# Editing a nanobody against tRNA (adenine(22)-N(1))-methyltransferase

The target, tRNA (adenine(22)-N(1))-methyltransferase: MKLSHRLETIASFVRRGSIIADIGTDHGYIPIYLVKEGISPRALAMDVRKGPLERAKRHVHEYGLEDRICLRQSDGLHKLEAGEADTIVIAGMGGELMVRILEEGRHVFESTERLILSPQSEPGNVRRFLETNGFCILRETMVRDEGKYYTVIEAGHGMMKYSRDCFYEYGRCLIEEKNGVFAGYLEKEKKTVEELIEKLSQNHSESARRRLMELKERQKIIKEAQDEMQGTD

The starting nanobody, numbered sequentially rather than by an antibody scheme: EVQLVESGGGVVQPGGSLRLSCAASGFTDSNGRMYWYRQAAGIERELIATINSRGVPMYVDSVKGRFTISRDNSENTMYLQMNSLRAEDTGLYYCARRLDPNSEELYWGQGTLVTVSS

Structure prediction before any mutation:
């Protein structure tokens, strides 16, 4: 079985012996890989939609893993019972939906040892949610896959509080380790924001003015992240 | 000086009960998740139950309703109460846990033998 670079990276964060719940499963690839490779002795593959679950069910059957991988229809974490998994994987969705899923899944927080999260948007909201809900970020990475950038966040129980907004928006772990993929991503972000500011500066509408203020704030945070990466200490 | 010592195994008739214990010592995280695995002759170890630091259990389907995992954090001991034992429950029972919260590998005890036969 071959995982995409993105999925392989997500799977690499799972500790041996972990029992995972894969929320919004994509054909069941992560659960199948982890169980087949002997990393996870059991897994749950969950999705709100029947189509993805039927695809995952076929794949699980093709690998002969029905005895170890449970398919379950669930709106996020609603149907996951406390103690069924020690590790929750949520990937392939935006950060606002991810936060909602986690908010509505508080009943599993005490039994969860690790969250492995890959938000496609609003990672700052995800990091702030973790901070305010008794989690701390243990490690992060960024992967480039087919031209898109994906972050992967591993969290466990603990306290965290970051001193600068860039750490929430872009990831303290990525900044401090001077992650090379992240450096490329941040440079792309900088250029994109610069171009948008230039184009919008020619528009004097009220909506353009509000958008310009947002972009200038983003530009400030990007500069903070670049300063931290260049070893200001 | 890290140790996991299983005890309580023995020979029992089908339908009988046994209580296994796993005493842990020397671990830096005394409250880490603990696991019971079993290994029948000629096959690989399989997870049967696990319990987190707060006492929340998980069971595989083959033992759910018959086995009860529990722990006493003050004594660093985990237990497995096995009821309604069947011949297929025969095997070497291991406890396992991580050396510390960040360990990627499980540390294993020596195992205790359970034989279910008439």
């Amino acid at each position: 079985m071959k995982l995409s670079h993105r999925l392989e990276t997500i799977a690499s964060f799972v500790r041996r012996g972990s029992i995972i719940a894969d929320i919004g499963t994509d054909h069941g690839y992560i659960p199948i890989y982890l169980v087949k490779e002997g990393i996870s002795p059991r897994a749950l593959a969950m999705d709100v939609r029947k189509g993805p679950l039927e695809r995952a069910k076929r794949h699980v059957h093709e690998y002969g893993l029905e005895d170890r991988i449970c398919l379950r229809q669930s709106d996020g974490l609603h149907k996951l019972e406390a103690g069924e998994a020690d590790t929750i994987v949520i990937a392939g969705m935006g950060g606002e939906l991810m936060v909602r899923i986690l908010e509505e899944g508080r009943h599993v927080f005490e039994s969860t040892e690790r969250l492995i999260l890959s938000p496609q948007s609003e990672p700052g909201n995800v990091r702030r949610f973790l901070e305010t809900n008794g989690f701390c970020i243990l490690r992060e990475t960024m992967v480039r896959d087919e031209g898109k950038y994906y972050t992967v966040i591993e969290a466990g129980h603990g306290m965290m509080k970051y001193s600068r907004d860039c750490f929430y928006e872009y990831g303290r772990c990525l900044i401090e380790e001077k992650n090379g993929v992240f450096a490329g991503y941040l440079e792309k972000e900088k250029k994109t924001v610069e171009e948008l500011i230039e184009k919008l500066s020619q528009n004097h509408s009220e909506s353009a003015r509000r958008r310009l203020m947002e972009l200038k704030e983003r530009q400030k945070i990007i500069k903070e992240a670049q300063d931290e990466m260049q070893g200001t200490d | 000086e890290v140790q996991l010592v299983e005890s309580g195994g023995g020979v029992v008739q089908p339908g009988g009960s046994l209580r296994l214990s796993c005493a842990a010592s020397g671990f830096t995280d005394s409250n880490g998740r603990m696991y019971w695995y079993r290994q029948a002759a000629g096959i690989e170890r399989e997870l049967i139950a696990t319990i987190n630091s707060r006492g929340v259990p998980m069971y595989v389907d083959s033992v759910k309703g018959r086995f009860t995992i529990s722990r006493d954090n003050s004594e660093n001991t985990m237990y497995l109460q096995m009821n309604s034992l069947r011949a297929e429950d025969t095997g070497l029972y291991y406890c396992a846990r991580r050396l510390d919260p960040n360990s990627e590998e499980l540390y294993w005890g020596q195992g205790t033998l359970v034989t279910v036969s008439s």

None of these binders has been made or assayed; their structures and binding effects are all predictions.

## CDR1 and the target's Asp86

The first design carries Arg33→Gln in the binder's CDR1, where arginine forms salt bridges with target Asp86 and Glu113. It outperforms the starting sequence in silico and becomes the parent for further edits. Gln33 hydrogen-bonds to target Asp86, binder Asn52 gains hydrogen bonds to target Glu113 and the Glu110 backbone, and binder Arg54 meets target His157. The shorter side chain may let CDR2 settle closer.

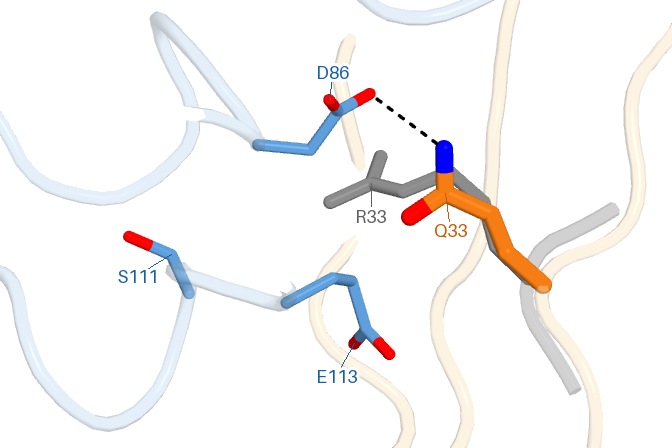
Arg33→Gln, with the old side chain gray, the new one orange, and target Asp86, Ser111 and Glu113 blue. Here and below, any dashes link polar atoms that lie close in one sampled model; the text follows the consensus of the predictions, so the two can differ.

## CDR2 and CDR3 against the target's loops

Ser103→Asp alters a CDR3 residue that only grazes target Arg15. The edit is expected to hurt and is dropped. Aspartate makes no salt bridge, while binder Met58 and Val60 gain contacts with target Asp86 and Arg42, respectively. These contacts do not explain the setback.

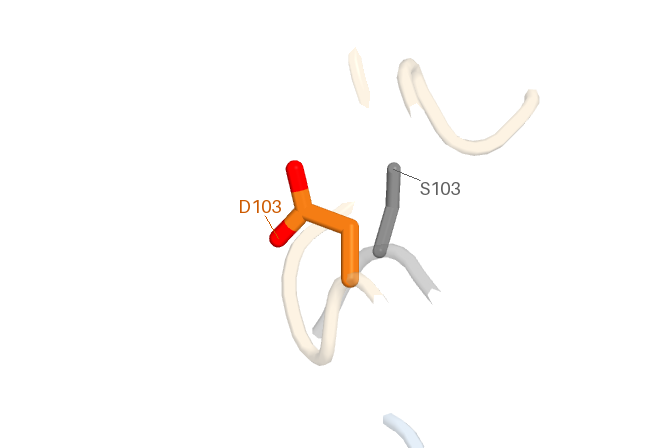
Ser103→Asp, with no target residue near enough to draw.

In CDR2, Val56→Ile enlarges a side chain resting on target Ser111. This is predicted to be harmless but no help, so valine stays. Isoleucine also reaches target Glu110, while binder Tyr35 loses target Gly17, perhaps an even trade.

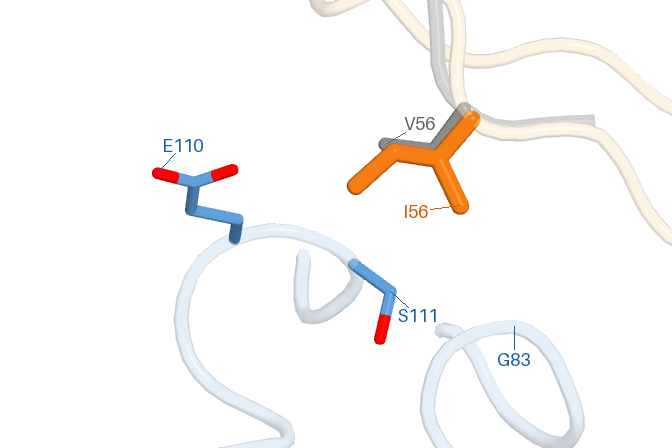
Val56→Ile beside target Gly83, Glu110 and Ser111.

Glu104→Arg reverses a charge in CDR3. The glutamate forms a salt bridge with target Arg139, and its backbone hydrogen-bonds to that of target Arg16. The design roughly matches the parent in silico and is set aside. Arginine keeps the backbone bond, lies against target Arg15 and bonds to the target's Phe13 backbone, while binder Asn52 gains a bond to the target's Ser111 backbone. Repulsion from target Arg139 may cancel these gains.

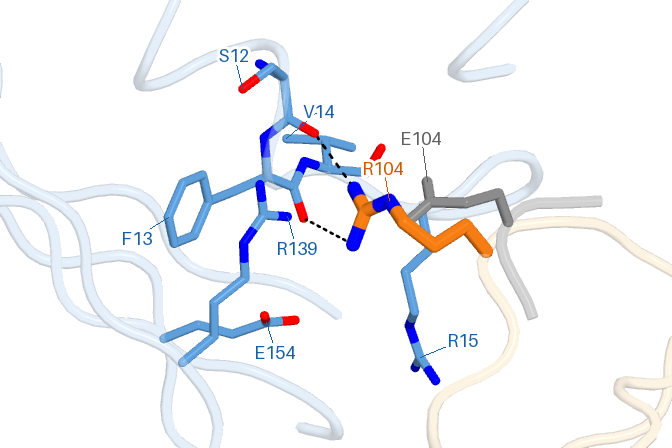
Glu104→Arg near target Phe13, Arg15 and Arg139.

Arg98→His replaces a CDR3 arginine that hydrogen-bonds to the target's Arg16 backbone and presses against target Arg15, also positive. The edit is predicted to strengthen binding greatly, and this design becomes the parent. Histidine, mostly neutral, still touches Arg15, probably without the repulsion. Binder Arg54 gains a salt bridge with target Glu110, and binder Gln33 reaches target Glu113. Binder Asn52 trades its hydrogen bond with target Glu113 for one to the Ser111 backbone, and binder Pro101 loses its backbone bond to target Arg15.

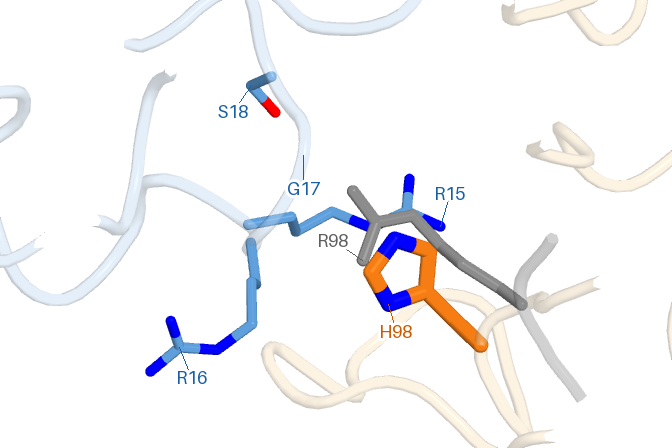
Arg98→His beside target Arg15, Arg16 and Gly17.

Thr50→Arg lengthens a CDR2 residue that brushes target Gly17 and Asp86. The design underperforms badly in silico and is discarded. Arginine forms a salt bridge with Asp86, which binder Gln33 now also leans on. However, binder Arg54 loses its salt bridge to target Glu110, and binder Met58 loses target Glu84 and Ala85. The added bulk probably displaces more useful contacts than it supplies.

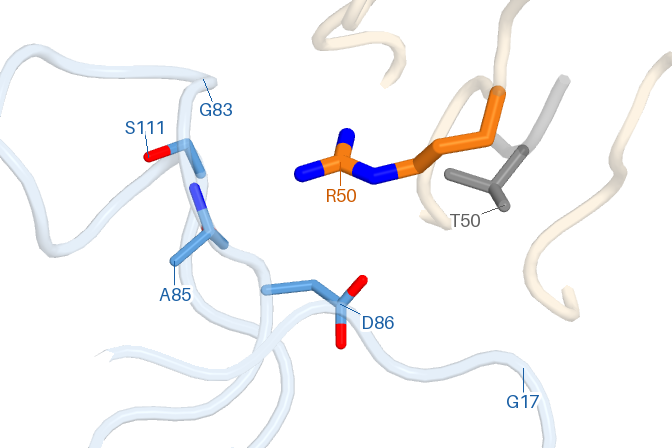
Thr50→Arg near target Gly17, Ala85 and Asp86.

Arg54→Ser shortens the CDR2 side chain that pairs with target Glu110 and lies against target His157. It is predicted to impair binding severely, so arginine stays. No reliable bound arrangement emerges, plausibly because serine has neither the reach nor the charge for those contacts.

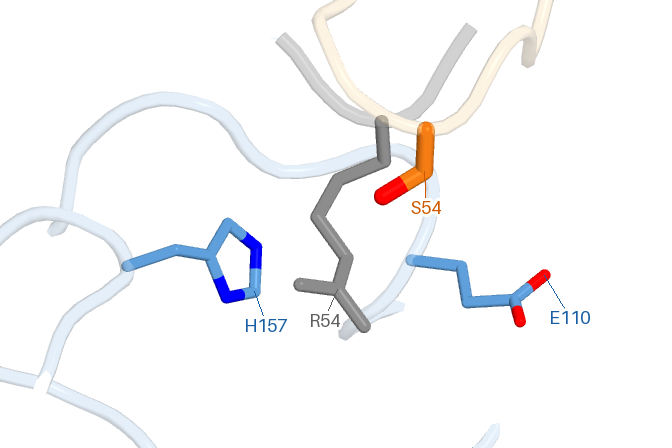
Arg54→Ser with target Glu110 and His157.

## CDR3 and the target's arginines

His98→Asp puts a negative charge where histidine rests on target Arg15. This is expected to hurt greatly and is not kept. The binder can no longer be placed with confidence. Since histidine beats both arginine and aspartate, the position seems to prefer a neutral ring that can pack over either charge.

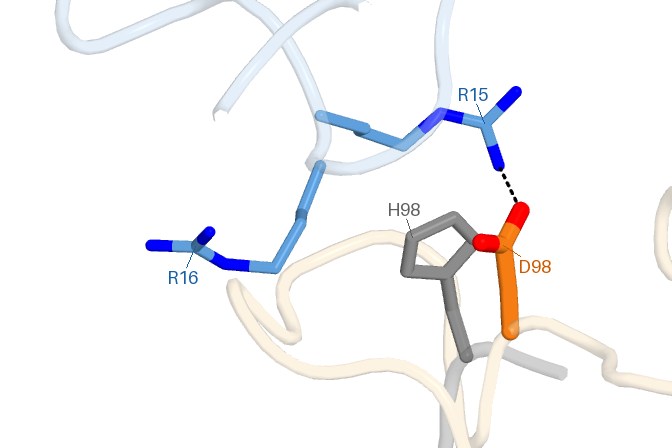
His98→Asp beside target Arg15 and Arg16.

Pro101→Asp changes a residue whose backbone hydrogen-bonds to target Arg114. The design underperforms the parent in silico, and proline remains. In place of that bond, aspartate makes a salt bridge with Arg114 and touches target Leu138. Proline restricts backbone motion, and that hold on the loop may be worth more than the charge pair.

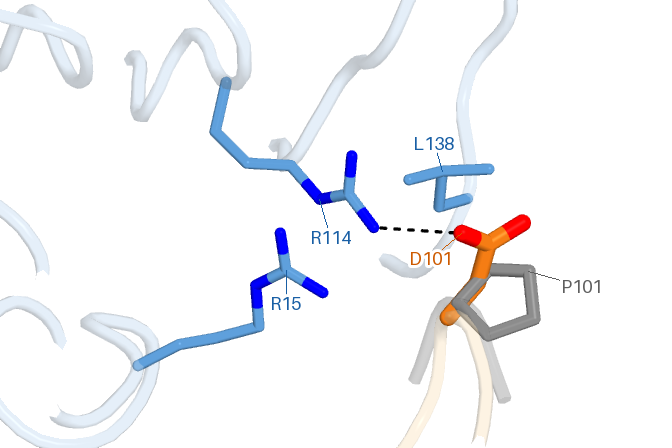
Pro101→Asp among target Arg15, Arg114 and Leu138.

Leu106→His swaps out a leucine lying along target Arg16. Predicted to weaken binding, the edit is dropped. Histidine keeps the contact, and framework residue Leu47 gains one with target Gly17. The polar ring may simply be a poorer partner for the hydrocarbon stretch of the target's arginine.

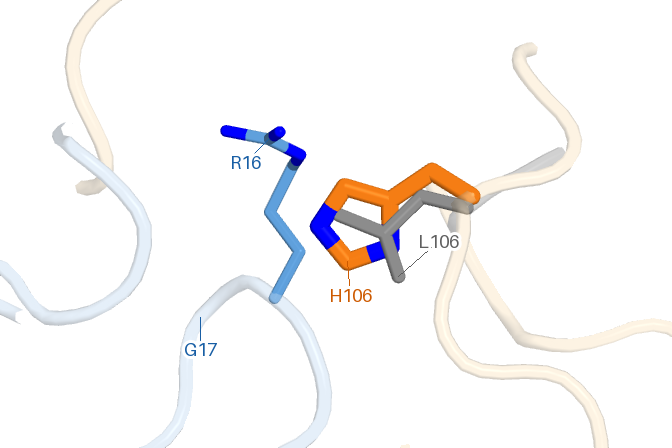
Leu106→His next to target Arg16 and Gly17.

Leu106→Asp offers the same target arginine an opposite charge instead. It is predicted to be very harmful, so leucine stays. The model yields no trustworthy complex. Together with the histidine result, this suggests that nonpolar packing is what counts here.

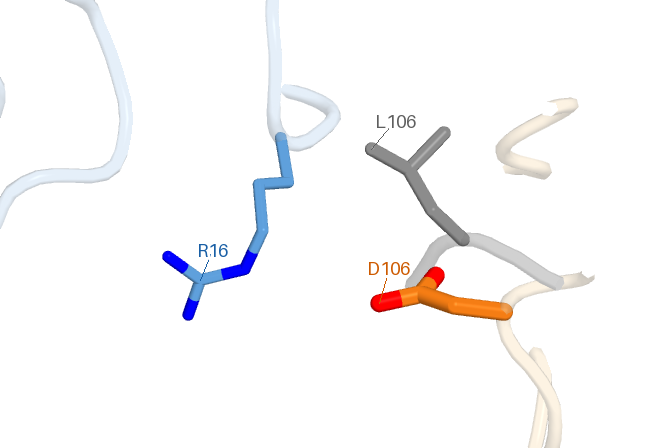
Leu106→Asp laid onto the parent's pose, beside target Arg16.

## CDR2 and the target's acidic residues

Val56→Thr replaces a methyl with a hydroxyl on a residue that, in this parent, touches target Glu110 and Ser111. The edit is predicted to impair binding and is left behind. Threonine still contacts Ser111 and hydrogen-bonds to the Glu110 backbone. With isoleucine tolerated earlier, the site appears to favor hydrophobic side chains; the new bond may not repay stripping water from the hydroxyl.

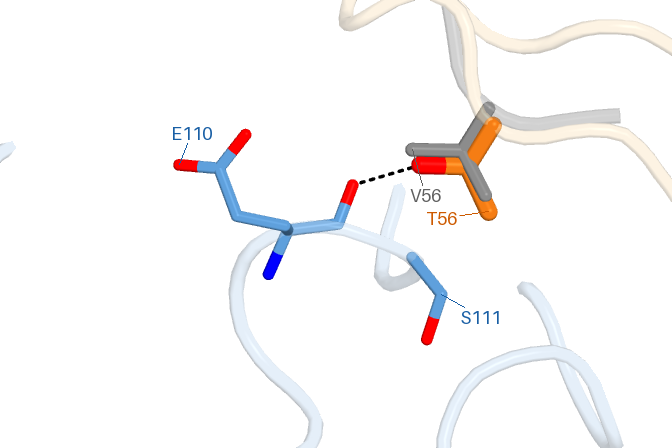
Val56→Thr against target Glu110 and Ser111.

Asn52→Asp alters an amide that hydrogen-bonds to the target backbone at Glu110 and Ser111 and rests on Glu113. The design greatly underperforms in silico and is rejected. Its placement on the target is uncertain. A charged aspartate side chain cannot donate hydrogen bonds, and the target's glutamates probably repel it.

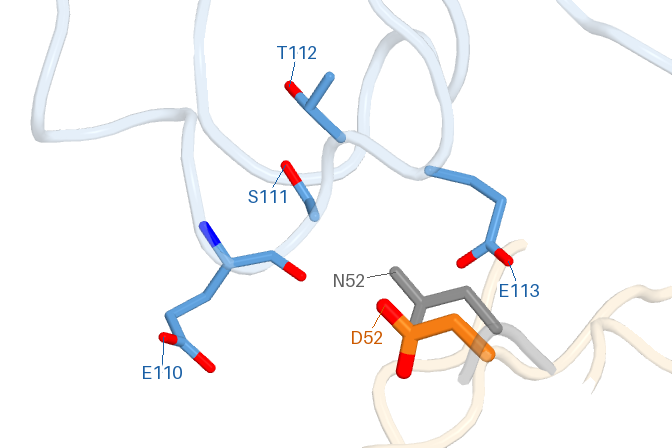
Asn52→Asp laid onto the parent's pose, with target Glu110, Ser111 and Glu113.

Thr50→Val keeps the size of the residue that skims target Gly17 and Asp86 but removes its hydroxyl. This is expected to hurt, and threonine stays. Valine grazes only Asp86, and binder Asn52 loses its packing against target Glu113. Given the arginine result, this position seems to suit something both small and polar.

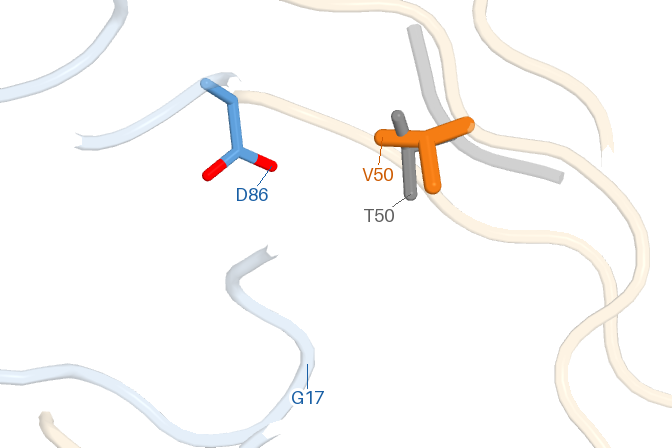
Thr50→Val near target Gly17 and Asp86.

Ser53→His replaces a serine that hydrogen-bonds to target Glu113 through both backbone and side chain. The edit is predicted to weaken binding sharply and is not retained. No convincing bound structure results; the ring is probably too large to preserve that close geometry.

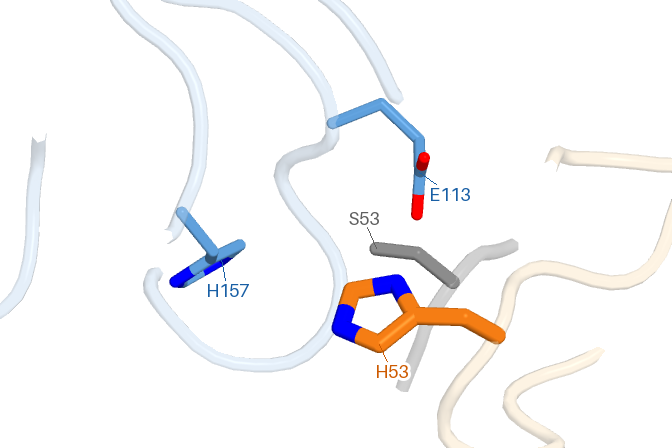
Ser53→His with target Glu113 and His157.

## CDR3 and the target's Arg139

Glu104→Arg returns, now on the parent containing His98. As before, the glutamate pairs with target Arg139 and shares a backbone hydrogen bond with target Arg16. This time the edit is predicted to improve binding, and it is carried forward. Arginine keeps the backbone bond and gives up the salt bridge, so its contacts do not explain the gain. Possibly the loop accepts another positive charge more readily once binder Arg98 is gone.

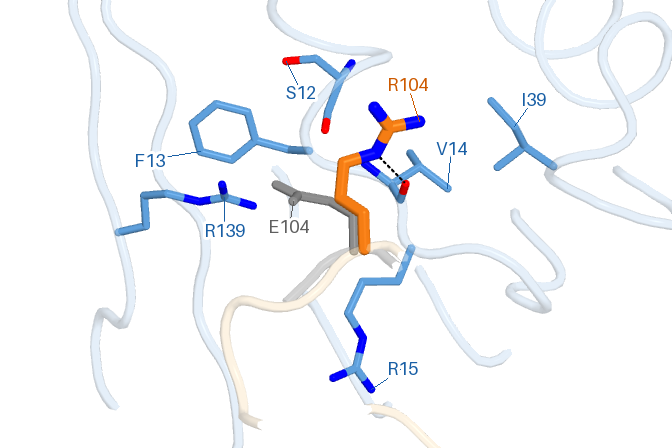
Glu104→Arg near target Phe13, Arg15, Ile39 and Arg139.

Asn102→Leu puts a hydrophobic side chain where asparagine lightly touches target Leu138 and Arg139. It is predicted to be very harmful, and the parent stands. The complex cannot be modelled reliably. Such faint contacts hardly account for this, though asparagine may support a loop shape that leucine disfavors.

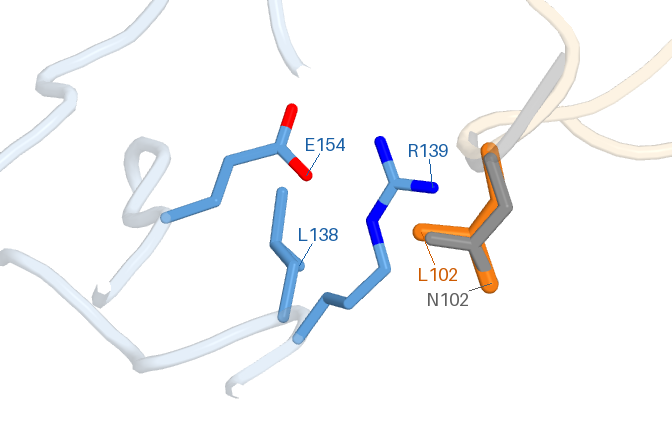
Asn102→Leu laid onto the parent's pose, near target Leu138, Arg139 and Glu154.

## The interface as a whole

The best design is Arg33→Gln/Arg98→His/Glu104→Arg, which has a confidently predicted interface and far outperforms the starting nanobody in silico.

Its sequence: EVQLVESGGGVVQPGGSLRLSCAASGFTDSNGQMYWYRQAAGIERELIATINSRGVPMYVDSVKGRFTISRDNSENTMYLQMNSLRAEDTGLYYCARHLDPNSRELYWGQGTLVTVSS

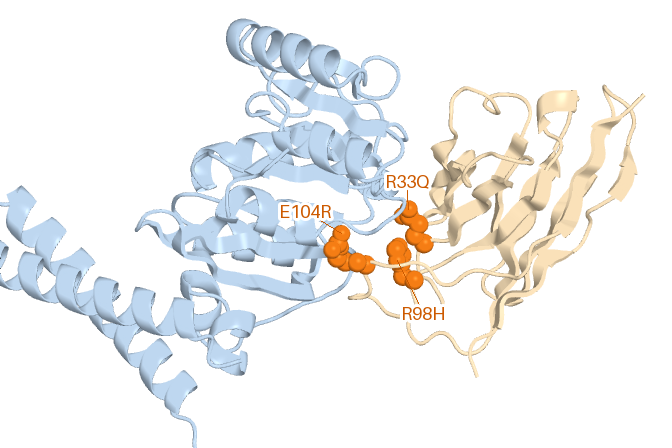
The final complex, with the target pale blue, the binder pale orange and the changed side chains as orange spheres.

Against the target's acidic Asp86, Glu110 and Glu113, the predictions favor neutral hydrogen-bond donors at binder Gln33, Asn52 and Ser53, plus the long, positive Arg54. Binder position 50 does best small and polar, and position 56 hydrophobic. Binder Tyr35, Leu47, Met58, Tyr59 and Glu105 also contact the target, but no edit probes them.

Around the target's basic Arg15, Arg16 and Arg114, the predictions favor a mostly neutral ring at binder position 98, proline at 101 and a nonpolar side chain at 106. They also favor keeping Asn102, and placing arginine at 104 once His98 is present. They disfavor extra bulk at 50 or 53 and aspartate at 52, 98, 101, 103 or 106: even beside this target's arginines, adding an opposite charge is not enough to improve predicted binding.